# Tuning a minibinder against a nuclear transport factor 2 family protein

The starting design was a 70-residue minibinder that laid its second and third helices across the β-strands of its target, a nuclear transport factor 2 family protein from Weissella minor. All structures and binding effects described here were computed, not measured.

Target sequence: MLLNPRYEIIHSYFNAWISRDFTHIDDYFTENCTYRECYGPVYDNLNQIKQWITDTCQTQTVLAWDIHNIETTDQSNIIVTWTFHATTDQSNDLFDGISMISFNQNKMHEVIEYACKHETYHPYQQ

Starting design: RRELTPEEKEEAEAALLELAKRDPDVAEIYEGLAARGISITDILYIIARVARSDDPDGRAMRRIVFGDEQ

Computed backbone of the complex, before any changes:
């Protein structure tokens, strides 16, 4: 088992969306963290991230945000690969993606998400 | 991570570039990571883990990166 405080922060953040418990959100992000969602929006600081979370939780339920791998690159960025499954009254979203994360000490300072289509297959391919 | 030979890196990168021509998600990931100076080796592993489509170049890349023996 690796004792990596940055990886622990990432797991805690992902799990917070499942539990909807963001009481420790100040521990995850720097005050000036930027967060780019794979949907396109960019949040310029922690207060905007909190507003985004509050607004999103009013309509979206995250059913799963499963981490498949966390690795640190040669440039000291952390790459998280994941599958995301969430619903609203109007949608059911299931897709794979990555987060590229830069830390300042043990808080996330920049997050960039990229989405990718979830695995497909051809059940009747000859 | 298994360590790739120079030949394996070259083959996997060629497959990645062909995949990116057809898959805009892969293209965006590749370009974003490369712009940040992330190495081709890291990019190959990242994309192989996340881009799981049934594209033949995607399958070829994953076989090289993971040492897929079926």
């Amino acid at each position: 088992m690796l004792l990596n405080p940055r990886y622990e922060i990432i797991h805690s953040y992902f799990n917070a969306w499942i539990s909807r418990d963001f009481t420790h959100i100040d521990d995850y992000f720097t005050e000036n963290c930027t967060y780019r969602e794979c949907y396109g929006p960019v949040y310029d600081n922690l207060n905007q991230i909190k507003q985004w979370i509050t607004d999103t939780c009013q309509t979206q339920t995250v059913l799963a945000w499963d981490i498949h791998n966390i690795e640190t690159t040669d440039q000291s960025n952390i790459i998280v690969t994941w599958t995301f499954h969430a619903t609203t009254d109007q949608s059911n979203d299931l897709f794979d993606g990555i987060s590229m994360i830069s830390f300042n000490q043990n808080k996330m300072h920049e997050v960039i998400e990229y989405a990718c289509k979830h695995e497909t297959y051809h059940p009747y391919q000859q | 991570r298994r360590e790739l030979t120079p030949e394996e890196k070259e083959e996997a990168e060629a497959a990645l570039l062909e995949l990116a021509k057809r898959d805009p998600d892969v293209a965006e990931i590749y370009e974003g990571l490369a712009a940040r100076g992330i190495s081709i080796t890291d990019i190959l592993y990242i994309i192989a883990r996340v881009a799981r489509s049934d594209d033949p170049d995607g399958r070829a890349m994953r076989r090289i990166v993971f040492g897929d023996e079926q």

In the middle of the interface, the binder's Ile29, Leu33, Ile46 and Val50 covered a largely hydrophobic patch that included the target's Ile79, Ile98, Met100 and Tyr114. Charged residues lined the rim. Each trial introduced one or two mutations into the best design so far.

## The central patch and its rim

The first trial was L33Q/D42A. The binder's Leu33, in helix 2, rested on target Ile98 and Met100, while Asp42, in helix 3, touched target Thr73 and hydrogen-bonded to the backbone of Asp74, close to that residue's negative charge. The variant was predicted to bind much more weakly. It could not be placed reliably on the target. Burying a polar amide in the hydrophobic patch was a plausible cause, although the two mutations were not separated.

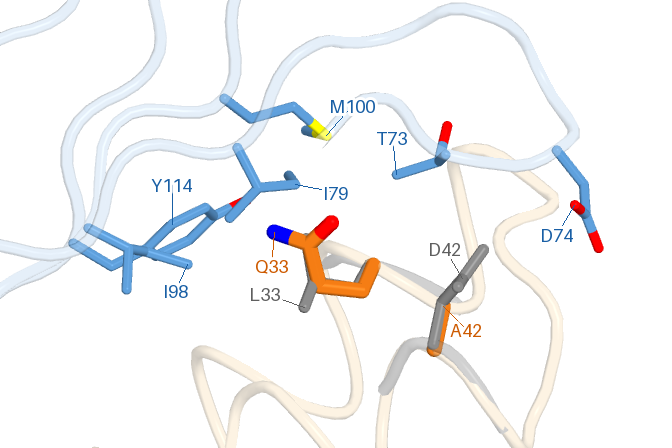
L33Q/D42A is laid onto the earlier design's pose near target Thr73, Asp74, Ile98 and Met100, with old side chains gray, new ones orange and target residues blue. Only one of the repeated predictions is pictured each time, with dashes for its possible hydrogen bonds; the text goes by what most predictions agree on, which may be fewer bonds.

I46M changed a helix 3 residue that sat against target Ile79 and Ile98. This was predicted to diminish binding. Met46 reached only Ile79, and nearby packing shifted, with binder Ile29 taking over from Leu33 on target Ile98. The branched isoleucine probably filled this space better than a flexible methionine.

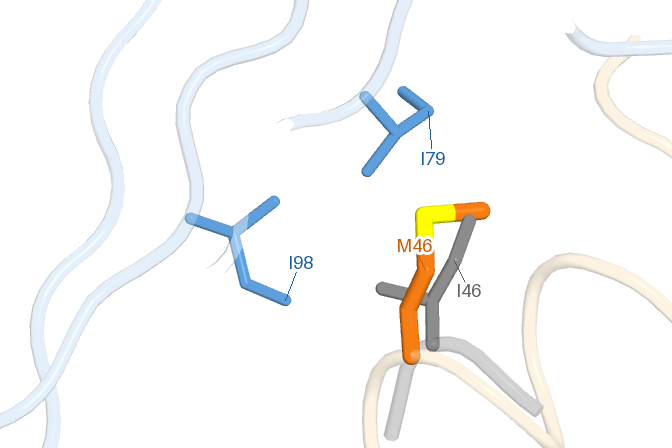
I46M is shown with target Ile79 and Ile98.

Next came D25R in helix 2, where the aspartate lay against target Cys116 and hydrogen-bonded to the backbone of Lys117. The result was expected to be a far weaker binder. No dependable binding mode emerged. A carboxylate can accept a hydrogen bond from a backbone NH, whereas the arginine side chain cannot, and its positive charge may also have been unwelcome near the target lysine.

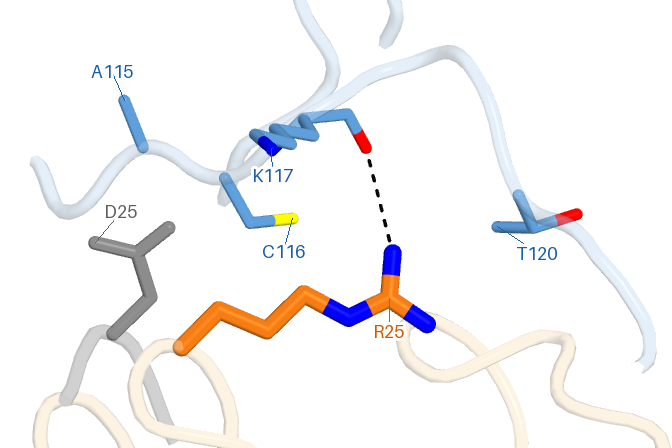
D25R is shown beside target Ala115, Cys116, Lys117 and Thr120.

V50F enlarged a helix 3 residue that touched target Asp96, Gly97 and Ile98. It was predicted to destabilize the complex severely. Phe50 kept those partners and added Cys116, but binder Leu33 and Ile46 both came off target Ile98. The ring may have propped the helices away from the central patch.

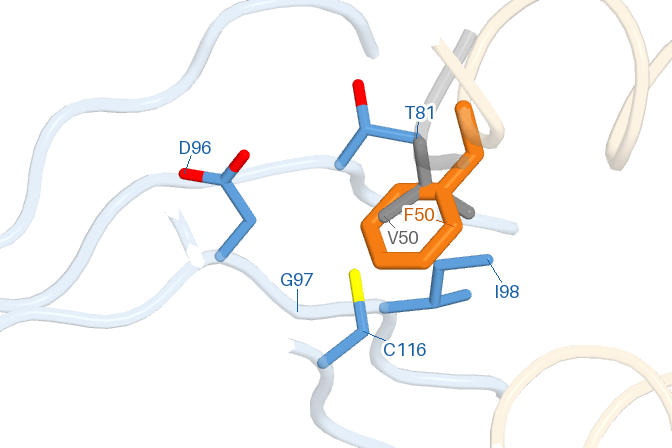
V50F is shown with target Asp96, Gly97, Ile98 and Cys116.

At the binder's N-terminus, R1E reversed the charge of a residue that formed a salt bridge with target Glu71. This variant was inferior by the score. Glu1 now sat near a like charge, and binder Arg49 also lost its bridge to Glu71, suggesting that extra negative charge did not suit this acidic edge.

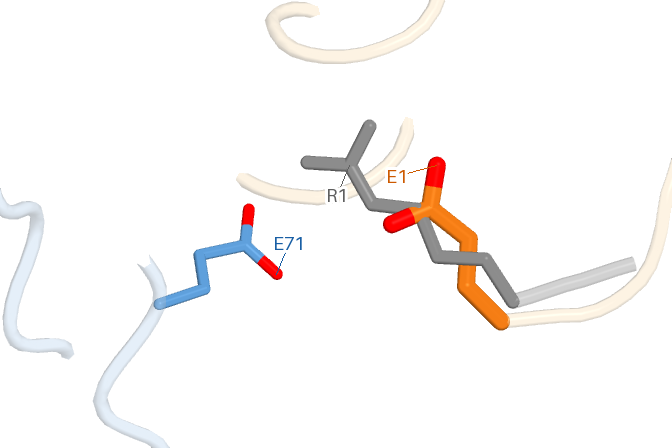
R1E is shown next to target Glu71.

V50L offered another replacement for the binder valine lying over target Asp96, Gly97 and Ile98. The design was predicted to bind more weakly. Leu50 held Ile98 and reached Cys116 but let go of Asp96 and Gly97. Together with the larger penalty for phenylalanine, this suggested that there was little room here for anything bigger than valine.

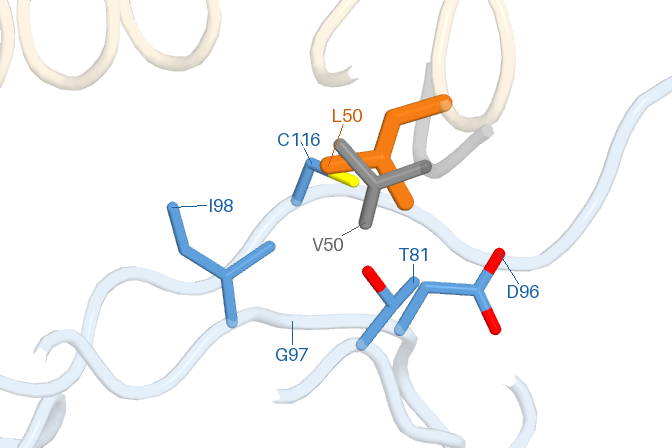
V50L is shown among target Thr81, Asp96, Gly97, Ile98 and Cys116.

## Helix 2 and the loop that follows it

E28M/I38H altered two separate contacts. Binder Glu28 formed a salt bridge with the target's Arg36 and leaned on Tyr114, while Ile38, in the binder's loop, touched target Thr73. The pair was predicted to diminish binding sharply. The binder's position became uncertain, so the cause could have been the missing charge, the more polar loop residue or both.

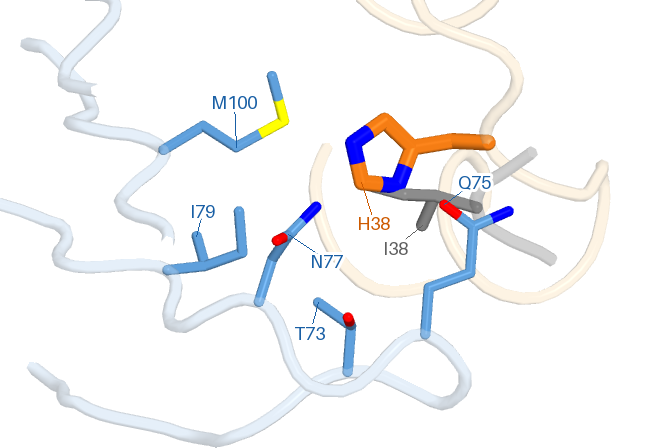
I38H is shown with target Thr73, Gln75, Asn77, Ile79 and Met100.

R36W/G37N changed the end of helix 2 and the start of the loop. The binder's own Arg36 lay on target Met100 and paired with Glu110, while Gly37 only grazed target Gln75. The variant was predicted to bind more tightly and became the best design so far. Trp36 gave up the salt bridge but spread across target Asn77, Met100, Ile101, Glu110 and Ile112, and binder Ile38 picked up target Ile79. Asn37 remained marginal. The broad indole ring was the likelier source of the gain, though an effect of Asn37 on the loop could not be excluded.

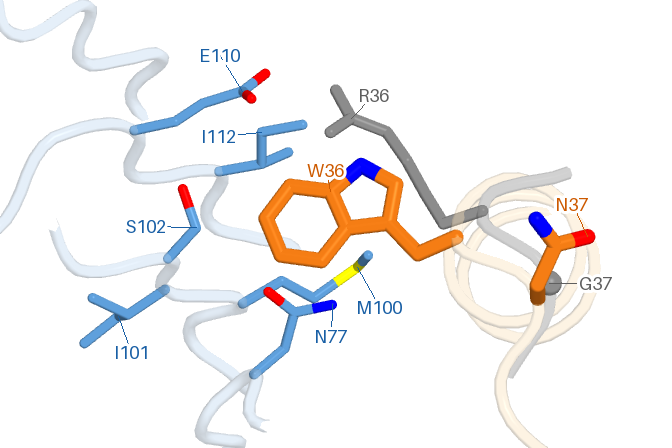
R36W/G37N is shown with target Asn77, Met100, Ile101, Ser102, Glu110 and Ile112.

On that background, I29V/D54G shortened the binder isoleucine resting on target Tyr114 and removed a loop side chain with no lasting target contact. This was expected to be a much weaker binder. Its placement was unresolved. Lost packing at position 29 or a floppier loop with glycine could each have contributed.

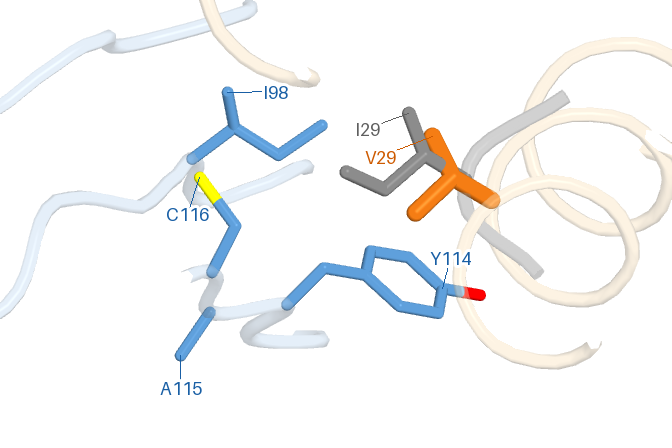
I29V is shown near target Ile98, Tyr114, Ala115 and Cys116.

L33F put an aromatic ring where the binder's leucine met target Ile98 and Met100. By the score, it was far inferior. Phe33 retained both partners and added Ile79, but binder Asp25 lost its hydrogen bond to target Lys117, and helix 3 lost contact with target Asn69 and Gly97. As with V50F, extra bulk in the middle seemed to disturb the fit elsewhere.

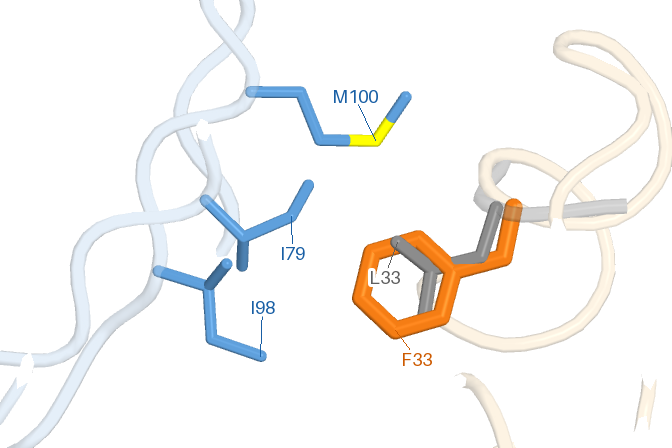
L33F is shown against target Ile79, Ile98 and Met100.

E28I replaced only the binder glutamate that paired with target Arg36 and touched Tyr114. The mutation was predicted to destabilize the complex. Ile28 still met Tyr114 and no other contacts changed, which pointed to the missing salt bridge as the cost.

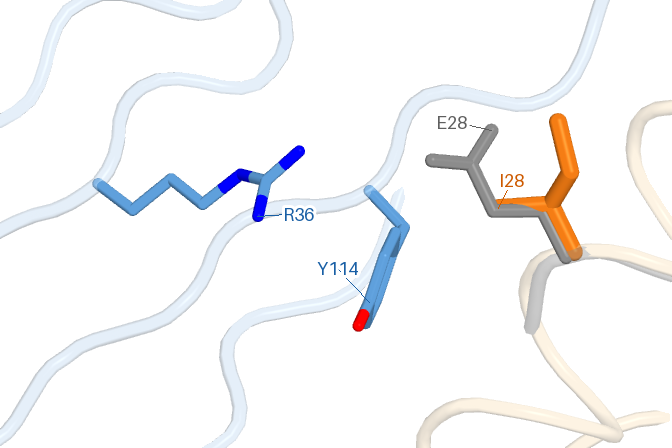
E28I is shown with target Arg36 and Tyr114.

D25A/E28L removed two acids from helix 2: Asp25, which engaged target Cys116 and Lys117, and Glu28, which engaged target Arg36 and Tyr114. Binding was predicted to be far weaker. The modelling did not settle on a trustworthy arrangement. Neither new side chain could make the original polar interactions, so the result agreed with the single mutations at these positions.

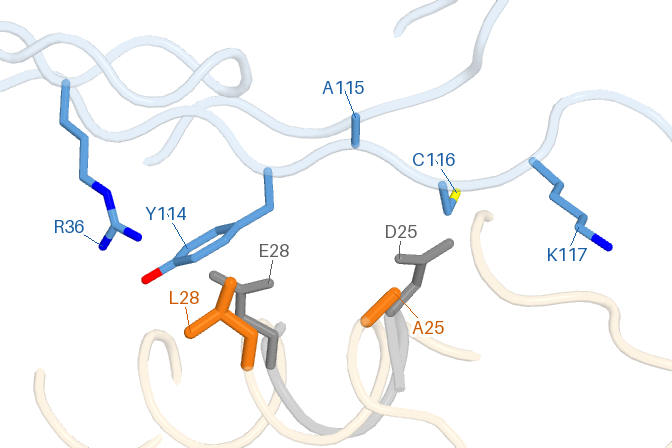
D25A/E28L is shown with target Arg36, Tyr114, Cys116 and Lys117.

## The flank of helix 3 and the face of helix 2

Y45R changed a helix 3 tyrosine that had no consistent contact with the target. It was predicted to boost binding and was carried forward. Arg45 found no steady partner either, and binder Leu33 slipped off target Ile98, so the contacts did not explain the gain. Longer-range attraction to the target's acidic edge was one possibility.

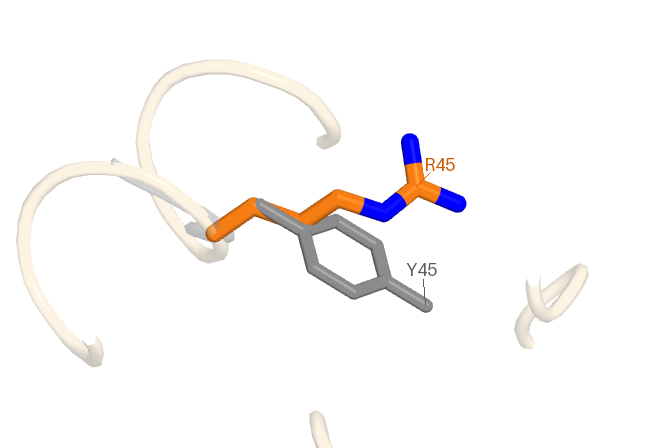
Y45R is shown with no target residue close enough to be drawn.

W36K exchanged the binder tryptophan, by then covering target Asn77, Met100, Ile101, Ser102, Glu110 and Ile112, for lysine. Predicted binding was essentially unchanged, and Trp36 stayed. Lys36 touched Met100 and formed a salt bridge with Glu110, while binder Ile38 gained target Gln75 and Asn77 and some central packing was lost. The charge pair and loop contacts apparently made up for the ring.

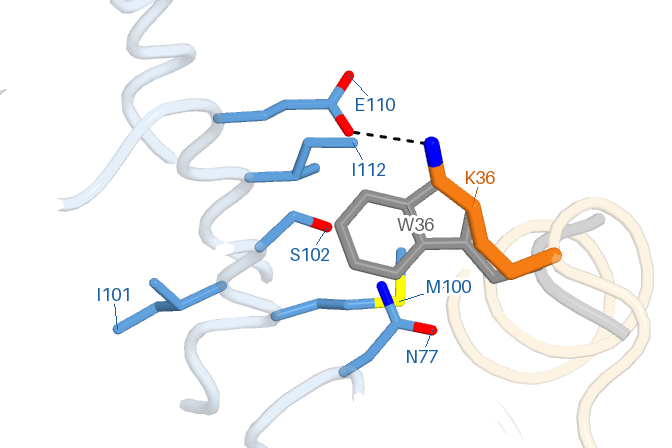
W36K is shown with target Asn77, Met100, Glu110 and Ile112.

E28N/I29Y changed neighbours in helix 2. Both touched target Tyr114, and Ile29 now also reached Cys116. The combination was predicted to destabilize the complex greatly. There was no reliable docked structure to inspect. Tyrosine may have been too large for position 29, and asparagine lacked the negative charge of Glu28, but their effects could not be told apart.

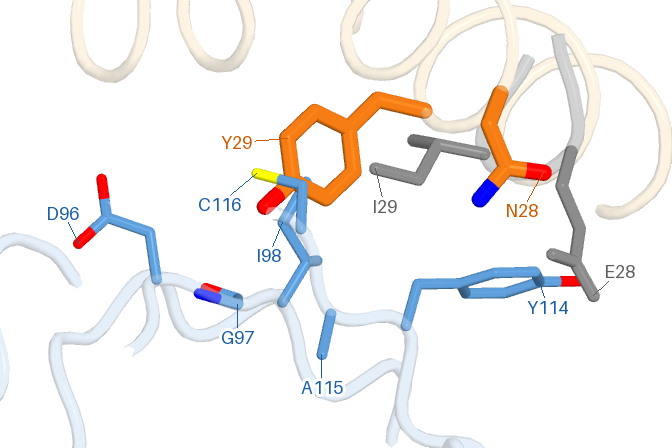
E28N/I29Y is shown near target Asp96, Ile98, Tyr114 and Cys116.

W36Q placed a neutral amide where the binder's indole spanned the surface around target Met100, Glu110 and Ile112. This was expected to be a weaker binder. Gln36 touched only Met100, and binder Ile29 lost target Cys116. Position 36 seemed to need either broad packing or a positive charge for Glu110, and glutamine supplied neither.

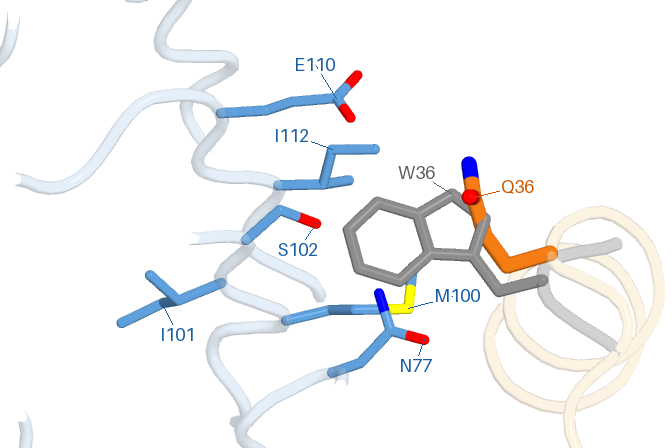
W36Q is shown with target Asn77, Met100, Ser102, Glu110 and Ile112.

D42I replaced a helix 3 aspartate that, in the best design so far, sat near the like charges of target Glu71 and Asp74. The mutation was predicted to stabilize the complex and was kept. Ile42 lay against Glu71 and Thr73, and binder Arg45 took over the Glu71 salt bridge from Arg49. Binder Leu33 regained target Ile98, while Val50 shifted from target Gly97 and Ile98 to Cys116. Relief of repulsion and added nonpolar contact probably both helped.

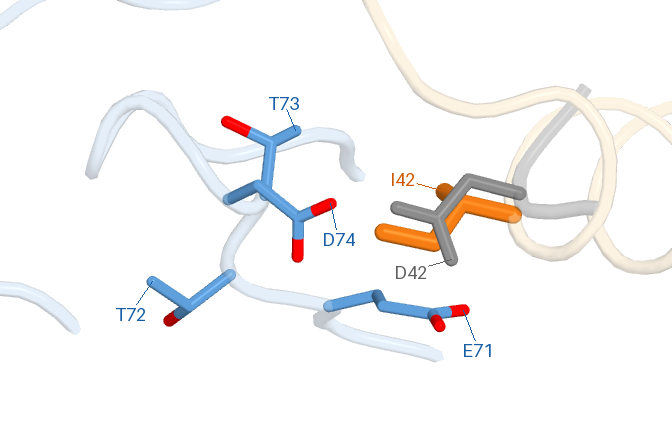
D42I is shown alongside target Glu71, Thr72, Thr73 and Asp74.

W36R/I42M restored arginine in place of the binder tryptophan spread around target Met100, and substituted the isoleucine resting on target Glu71 and Thr73. The variant was predicted to bind more weakly. Binder Arg36 touched Met100 and paired with Glu110 again, Met42 met target Thr73 and Asp74, and binder Ser39 hydrogen-bonded to Asp74. However, binder Leu33 lost target Ile79, Ile98 and Met100. The polar gains at the rim probably did not repay that central loss, which could not be assigned to either mutation alone.

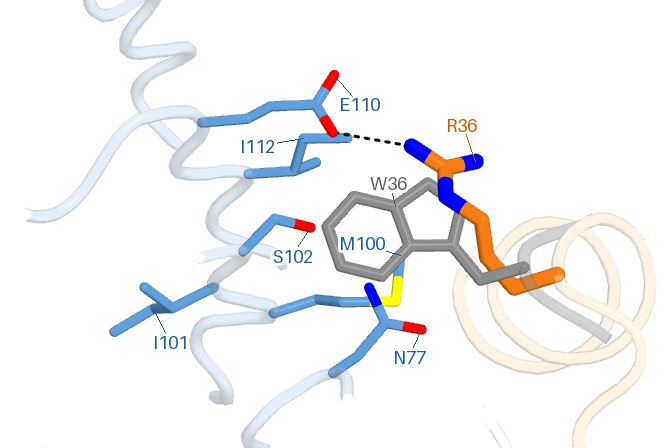
W36R is shown with target Asn77, Met100, Ile101, Glu110 and Ile112.

## The interface as a whole

The best design overall carried R36W/G37N/D42I/Y45R. It had a confidently modelled interface and was predicted to bind much more tightly than the starting design.

Final design: RRELTPEEKEEAEAALLELAKRDPDVAEIYEGLAAWNISITIILRIIARVARSDDPDGRAMRRIVFGDEQ

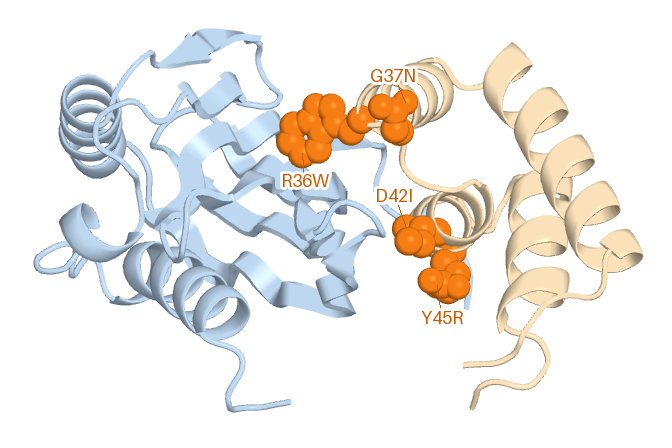
The final complex is shown with the target in pale blue, the binder in pale orange and the side chains that differ from the start as orange spheres.

For this target, the predictions favored a centre of snug, branched aliphatic side chains on the binder: Ile29 against target Tyr114 and Cys116, Leu33 and Ile46 over target Ile79 and Ile98, and a small Val50 beside them. At one rim they favored two binder acids, Asp25 for the backbone of target Lys117 and Glu28 for target Arg36.

At binder position 36, they favored tryptophan lying across the surface around target Met100, with lysine paired to target Glu110 doing about as well. Facing the target's acidic Glu71 and Asp74, they favored a nonpolar isoleucine at binder position 42 and a positive arginine at 45.

The changes they argued against were aromatic rings at binder positions 33 and 50, leucine at 50, methionine at 46, glutamine at 36, loss of the acids at 25 and 28, and negative charge near target Glu71. In the centre, a larger side chain could gain a contact of its own and still lower predicted binding, probably by displacing its neighbours.